# A nanobody against an Idiomarina helix-turn-helix protein

Target, a helix-turn-helix protein from Idiomarina: MEDITLLKKGQLAEIFNTSVSSIERMMRDYNRLYKGGYESDAKRCCPSPVYFSGGGTVRFSVQDISSFLNHLDDIEVL

Starting nanobody, numbered sequentially along the chain: QVQLVESGGGLVQAGGSLRLSCAASGYTSSVKVYGWFRQAPGKEREGVAAMHTTVPVKLYADSVKGRFTISRDKGKNTVYLQMDSLKPEDTATYYCAAGSSLYSESSFTQWGQGTQVTVSS

Computed backbone of the complex, before any changes:
Amino acid sequence: MEDITLLKKGQLAEIFNTSVSSIERMMRDYNRLYKGGYESDAKRCCPSPVYFSGGGTVRFSVQDISSFLNHLDDIEVL
Amino acid sequence: QVQLVESGGGLVQAGGSLRLSCAASGYTSSVKVYGWFRQAPGKEREGVAAMHTTVPVKLYADSVKGRFTISRDKGKNTVYLQMDSLKPEDTATYYCAAGSSLYSESSFTQWGQGTQVTVSS
């Protein structure tokens, strides 16, 4: 049995105990840096968003969430 | 408002296994996340594993991925840490904690008194 664990934006807000607007801000920062060629910096702003249906649907994998959270202390130090 | 009591620590040889338990009591319906943390002498406390109570997300430190498993029995209000393939560097006092967010360690405001795990070579 495969259980695909992809979280919606609202679920990400819930596990971070924050607003959807805050998640959307993190996503905007990610997208700006990623498009600029700064993939490593983008991954420190937000768990990597995954887009479906031509960009109208966004999800977050648990693996990307875990990677993001495990590196937060590096950002705060700088 | 939430009391946490750890048990299951002890002395074990490298390669061995232990299961830690954390019994939660009091106002447990207010808890959004549970976590396990550890602290070795002379080191800073570090997060080991965490989970959300309603969203199916479990997070692990890189050093324990594939070896440790966090789980919860909602009916017993008990959180577990299954520790397999133990190494001497896993030696530490292990703490159960309850909080509101997986994003912030500081959101973990309720803490147990800890249980000692010692892994000998």
């Amino acid at each position: 049995m495969e259980d695909i664990t992809l979280l919606k934006k609202g679920q990400l807000a819930e596990i971070f105990n924050t607003s959807v607007s805050s998640i959307e801000r993190m996503m905007r920062d990610y997208n700006r840096l990623y498009k600029g060629g700064y993939e490593s910096d983008a991954k420190r702003c937000c768990p990597s968003p995954v887009y479906f249906s031509g960009g109208g649907t966004v999800r977050f994998s648990v693996q990307d969430i875990s990677s993001f959270l495990n590196h937060l202390d590096d950002i705060e130090v700088l | 408002q939430v009391q946490l009591v750890e048990s299951g620590g002890g002395l074990v040889q490298a390669g061995g296994s232990l299961r830690l338990s954390c019994a939660a009591s009091g106002y447990t319906s207010s808890v959004k996340v549970y976590g396990w943390f550890r602290q070795a002498p002379g080191k800073e406390r570090e997060g080991v594993a965490a989970m959300h109570t309603t969203v199916p997300v479990k997070l692990y430190a890189d050093s324990v991925k594939g070896r440790f498993t966090i789980s919860r029995d909602k009916g017993k209000n008990t959180v577990y840490l299954q520790m397999d393939s133990l190494k001497p560097e896993d030696t530490a006092t292990y703490y159960c904690a309850a909080g509101s967010s997986l994003y912030s360690e500081s959101s973990f405001t309720q803490w147990g008194q800890g249980t000692q795990v010692t892994v000998s070579s």

All structures and binding outcomes here are computed, and none comes from an experiment.

## CDR2 and CDR3 around target residues E14 to N17

V55I with Y103I, applied to the starting nanobody, yields a much looser predicted binder. In the baseline, V55 in CDR2 rests against target L7, E14 and I15, while Y103 in CDR3 covers target F16, F68 and L72. The variant cannot be placed reliably. Losing the broad aromatic ring or crowding position 55 could each explain this.

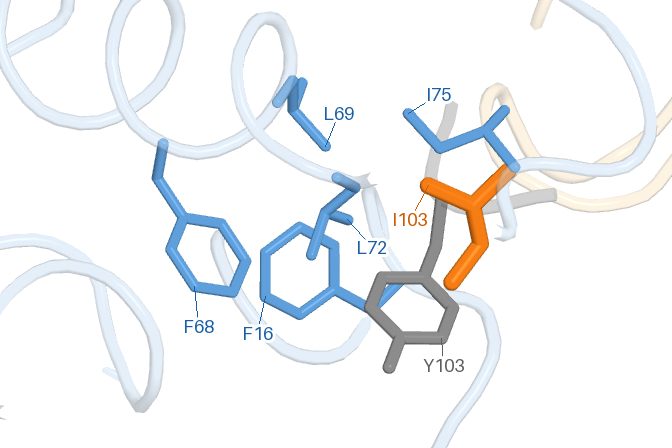
Y103I near target F16, F68 and L72, with the old side chain in gray, the new one in orange and target residues in blue. Throughout, dashed lines are the polar contacts of just the one model drawn; a bond that most other predictions lack is treated as absent in the text.

In silico, the T54I and S101H variant's affinity falls far below the baseline's. Binder T54 hydrogen-bonds to target E14, and binder S101 to the backbone of target F16. Both small hydroxyl side chains give way to larger ones, which may disrupt these bonds, but the model finds no dependable pose to check.

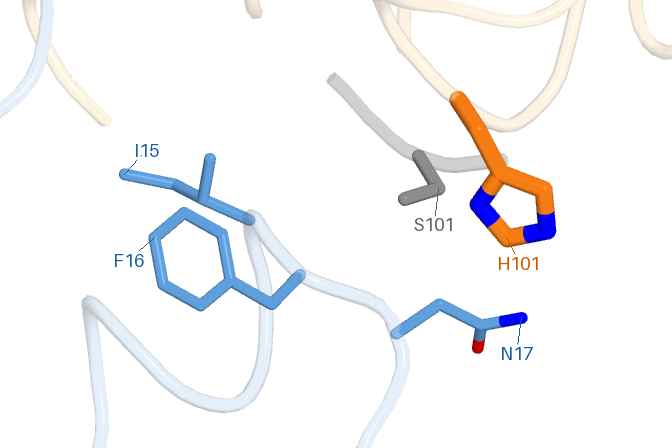
S101H beside target I15, F16 and N17.

Relative to the baseline, P56D with V57I makes the predicted interaction far weaker. In CDR2, P56 only grazes target T5, while V57 lies against target L7 and I15. The variant's placement is uncertain. Exchanging a rigid proline for a charged residue may unsettle the loop, though the larger isoleucine could also contribute.

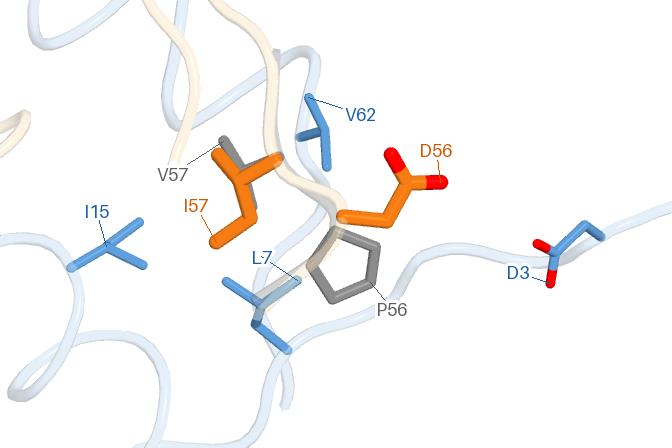
V57I and P56D laid onto the baseline pose, with target D3, L7, I15 and V62.

T54S with S100D yields a binder predicted to be about equivalent to the baseline. Binder S54 loses threonine's hydrogen bond to target E14 and hardly reaches it. In CDR3, D100 forms a hydrogen bond to target N17, which serine only brushed. The loss and gain may cancel, and neither mutation is kept.

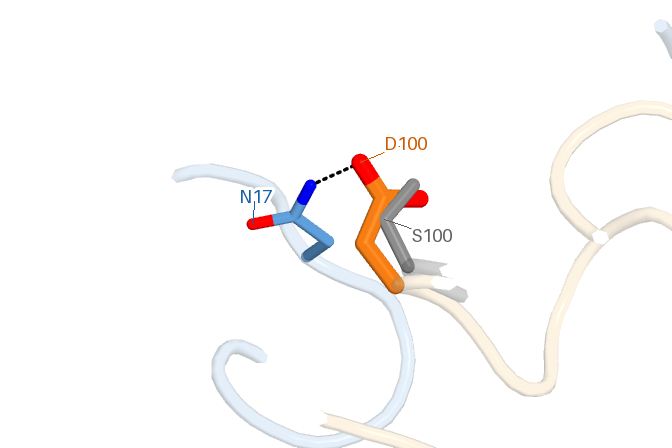
S100D next to target N17.

Computed affinity for the H52W and Y103W variant drops far below the baseline's. H52 in CDR2 sits against target E14 and I15, and binder Y103 already meets three hydrophobic target side chains. With two tryptophans, no convincing complex emerges. At least one site may lack room for the larger ring.

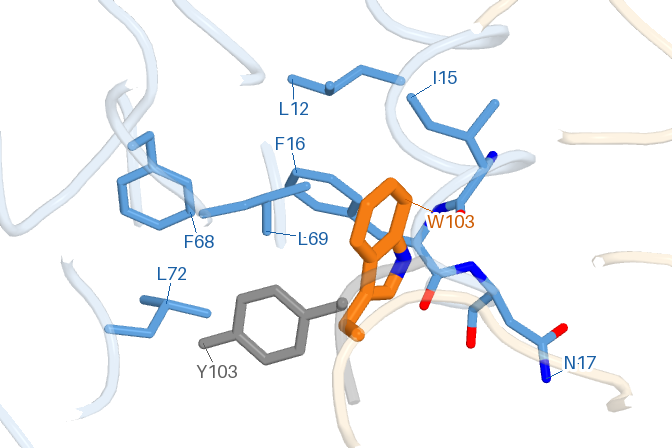
Y103W laid onto the baseline pose, among target residues including F16, F68, L69 and L72.

## CDR2 against the target helices

Relative to the baseline, L59F with S104G makes the predicted interaction stronger. L59 in CDR2 meets only target S66, whereas F59 reaches I15, V62 and I65 as well. A flat, nonpolar ring plausibly suits this patch because it can span several aliphatic side chains. Position 104 in CDR3 has no lasting target contact as either serine or glycine.

The pose also shifts. Binder P56 now lies against target I4 and shares a backbone hydrogen bond with it, and binder K58 meets target D3. Binder V55 and V57 leave target L7, and V57 also leaves target I15. The contacts point to F59, although an indirect effect of G104 remains possible. Both mutations enter the baseline.

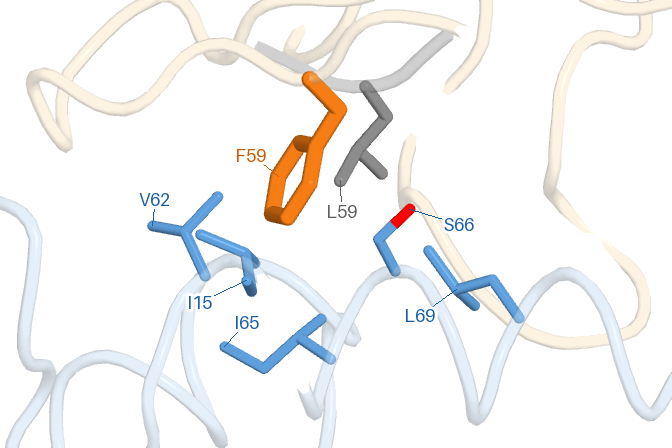
L59F with target I15, V62, I65, S66 and L69.

K58S with F59V, applied to this baseline, yields a looser predicted binder. Binder S58 gives up target D3 and only skims V62. Binder V59 touches target S66 and L69 but loses I15, V62 and I65. The nanobody moves, breaking the backbone bond between its P56 and target I4. New bonds from the binder Y60 backbone to target S66 and N70, and renewed contact between binder V57 and target L7, apparently fail to compensate.

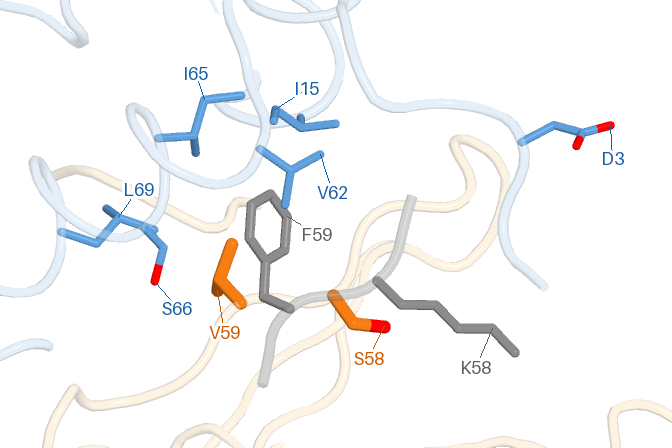
F59V and K58S with target D3, I15, V62, I65, S66 and L69.

In silico, the V55Q variant's affinity declines sharply relative to the baseline. Binder V55 nestles against target E14 and I15, and with glutamine there is no trustworthy pose. This single mutation suggests that the site needs a compact nonpolar side chain and accommodates a long polar one poorly.

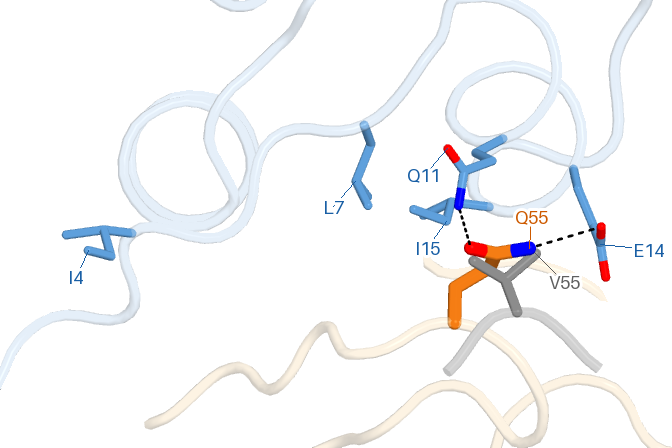
V55Q among target I4, L7, Q11, E14 and I15.

## The surface around target F16 and N17

Relative to the baseline, S100N makes the modelled interaction stronger. Both serine and asparagine at this CDR3 position make only glancing contact with target N17. The gain appears elsewhere, as binder V55 picks up target Q11, so the local contacts do not explain the result. N100 is carried forward.

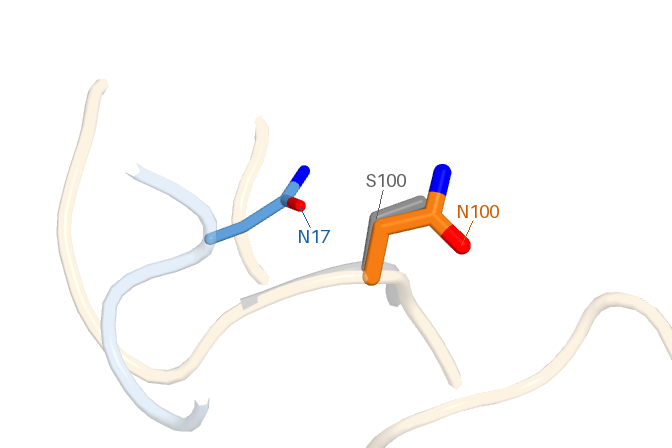
S100N beside target N17.

H52V with N100E yields a much looser predicted binder. Valine removes the binder ring that lies against target E14 and I15, while glutamate puts a longer, charged side chain near target N17. The model cannot settle on a pose, and the effects of the two mutations cannot be separated.

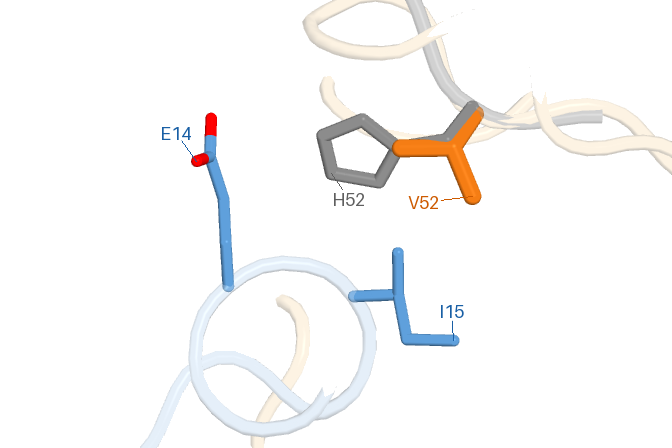
H52V laid onto the baseline pose, with target E14 and I15.

The Y103Q variant's computed affinity declines relative to the baseline. Binder Y103 at this stage covers target F16, F68, L69 and L72, whereas glutamine keeps only F16 and L72. A salt bridge that the baseline now has between binder K58 and target D3 also disappears. Binder H52 gains a hydrogen bond to the target E14 backbone, and binder P56 reaches target M1, but these seem not to make up the loss. Tyrosine's ring probably covers this hydrophobic patch better than a narrow polar chain can.

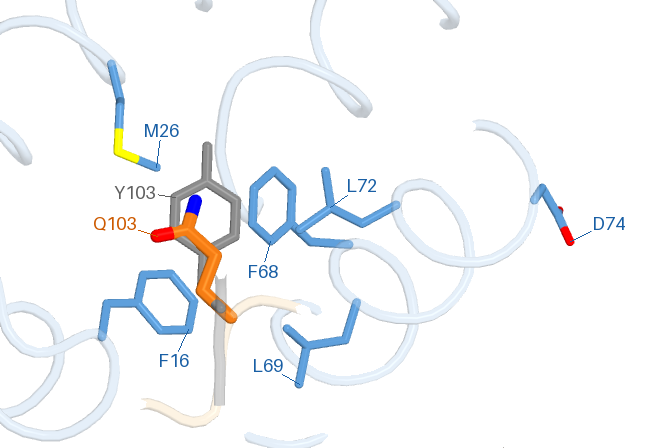
Y103Q with nearby target residues including F16, F68, L69 and L72.

## CDR2 and the target's N-terminal loop

Relative to the baseline, K58R with F59M makes the predicted interaction far weaker. Arginine keeps the binder's positive charge, yet it loses the salt bridge to target D3 and barely reaches V62. Binder M59 meets target I65, S66 and L69 but lets go of I15 and V62. Charge and hydrophobicity alone seem insufficient, with shape likely mattering at one or both positions.

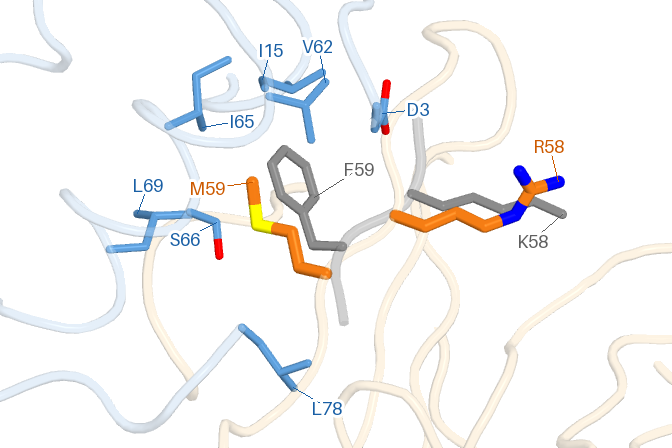
F59M and K58R with target residues including D3, I15, V62 and I65.

V55T with P56Q, applied to the baseline, yields a far looser binder in the model. Binder V55 lies against target Q11, E14 and I15, but threonine, similar in size and more polar, only brushes the latter two. Binder Q56 loses proline's packing and backbone bond with target I4. The pose shifts, and binder K58 parts from target D3, while binder V57 regains target I15. Either mutation could be loosening CDR2.

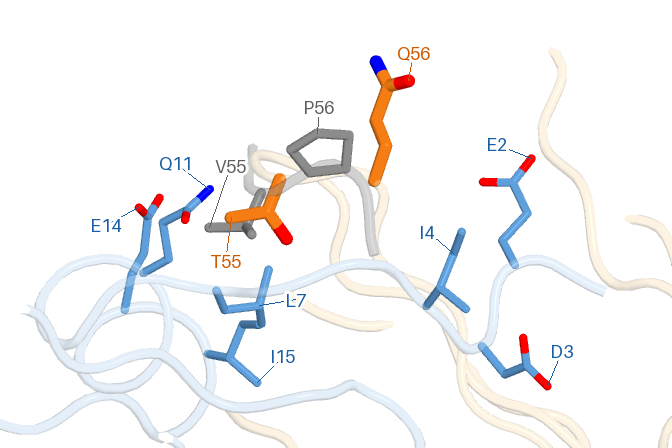
V55T and P56Q with target residues including D3, I4, Q11, E14 and I15.

In silico, the affinity of the variant carrying P56D alone declines relative to the baseline. Binder D56 makes no stable target contact, so both the packing and the backbone bond with target I4 are gone. Binder V55 also loses target Q11, and binder K58 loses its salt bridge to target D3. Proline probably holds the loop in a shape that serves its neighbours too. Aspartate may also be repelled by the acidic target residues E2 and D3.

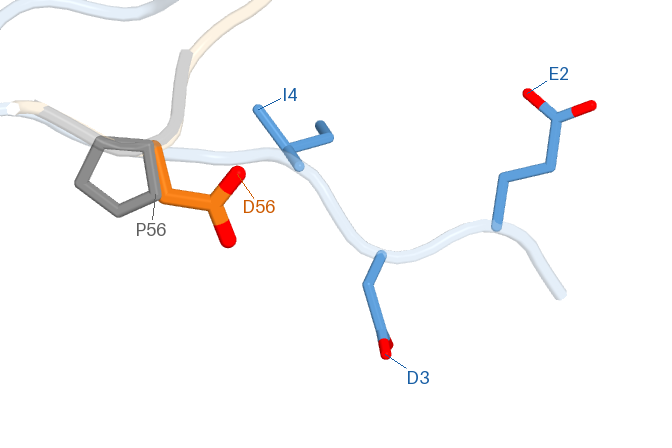
P56D beside target E2, D3 and I4.

## CDR3 positions 105 and 108, and CDR2 position 59

Relative to the baseline, E105V with F108L makes the predicted interaction stronger. Binder E105 has no consistent partner, whereas V105 rests on V77 in the target's C-terminal loop. This adds a nonpolar contact and removes a negative charge near target E76, either of which could help. Position 108 stays clear of the target before and after, so its share is unknown. Binder F59 loses target S66 and binder Y103 loses target L69. Both mutations join the baseline.

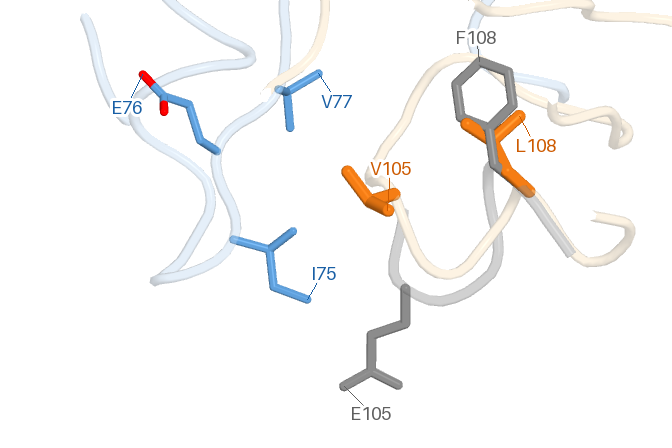
E105V and F108L, with the previous binder laid onto the new pose, and target I75, E76 and V77.

F59L, which restores the starting residue, yields a looser predicted binder than the baseline. Binder F59 now spans target I15, V62, I65 and L78, while leucine reaches only I65 and S66. The pose shifts, separating binder V55 from target Q11 and binder Y103 from target L72, although binder V57 gains target V62 and binder S101 gains packing on target F16. Because G104 stays in place, this variant supports a contribution from the F59 ring itself. The baseline keeps phenylalanine.

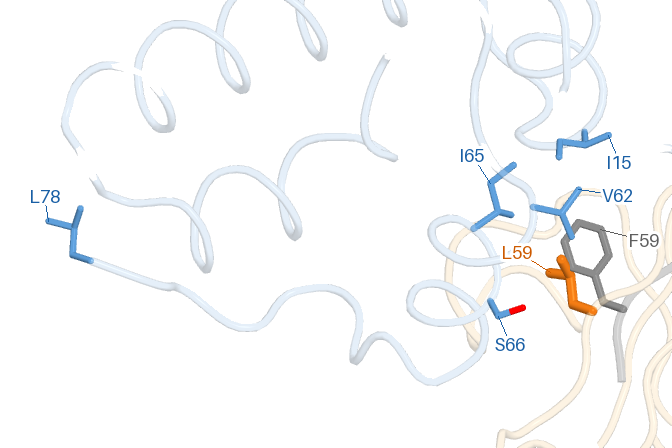
F59L with target I15, V62, I65, S66 and L78.

## The resulting complex

The best design carries L59F, S100N, S104G, E105V and F108L. It has a confidently modelled interface and is predicted to bind far better than the starting nanobody.

Its sequence: QVQLVESGGGLVQAGGSLRLSCAASGYTSSVKVYGWFRQAPGKEREGVAAMHTTVPVKFYADSVKGRFTISRDKGKNTVYLQMDSLKPEDTATYYCAAGNSLYGVSSLTQWGQGTQVTVSS

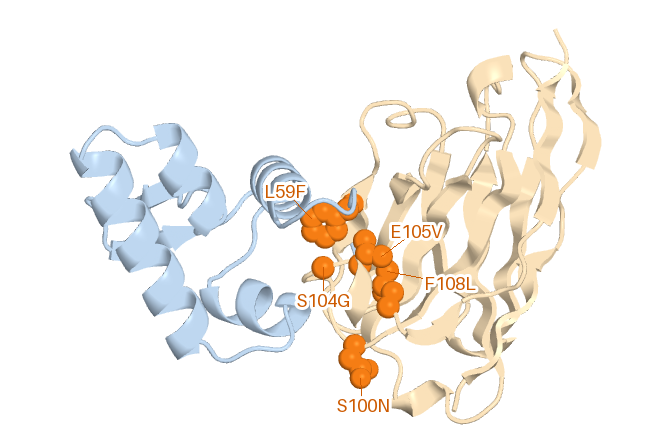
The whole final complex, with the target in pale blue, the binder in pale orange and side chains that differ from the start as orange spheres.

## What this target wants from a binder

The predictions favor two aromatic binder side chains on the target's hydrophobic helices: F59 against I15, V62, I65 and the nearby loop residue L78, and Y103 against F16, F68 and L72. Leucine at 59 and glutamine at 103 each cover less and lower the predicted affinity.

In CDR2, they favor compact, nonpolar V55 against target Q11, E14 and I15, and rigid P56 against target M1 and I4. Binder K58 pairs with target D3 and binder V57 touches target L7, though neither is tested alone.

The target's E14 to N17 stretch is held by close packing and hydrogen bonds. Binder H52 lies against E14 and I15, binder T54 bonds to E14, binder L102 and S101 bond to the backbone at I15 and F16, and binder K32 in CDR1 bonds to N17. At the edges, the predictions favor N100, for reasons the contacts leave unclear, and nonpolar V105 facing target V77, introduced together with L108.

The clearest changes to avoid are polar replacements at binder positions 55, 56 and 103, and loss of the ring at 59. Bulkier residues at 52, 54, 101 and 103 also look unfavorable, although that evidence comes only from paired mutations.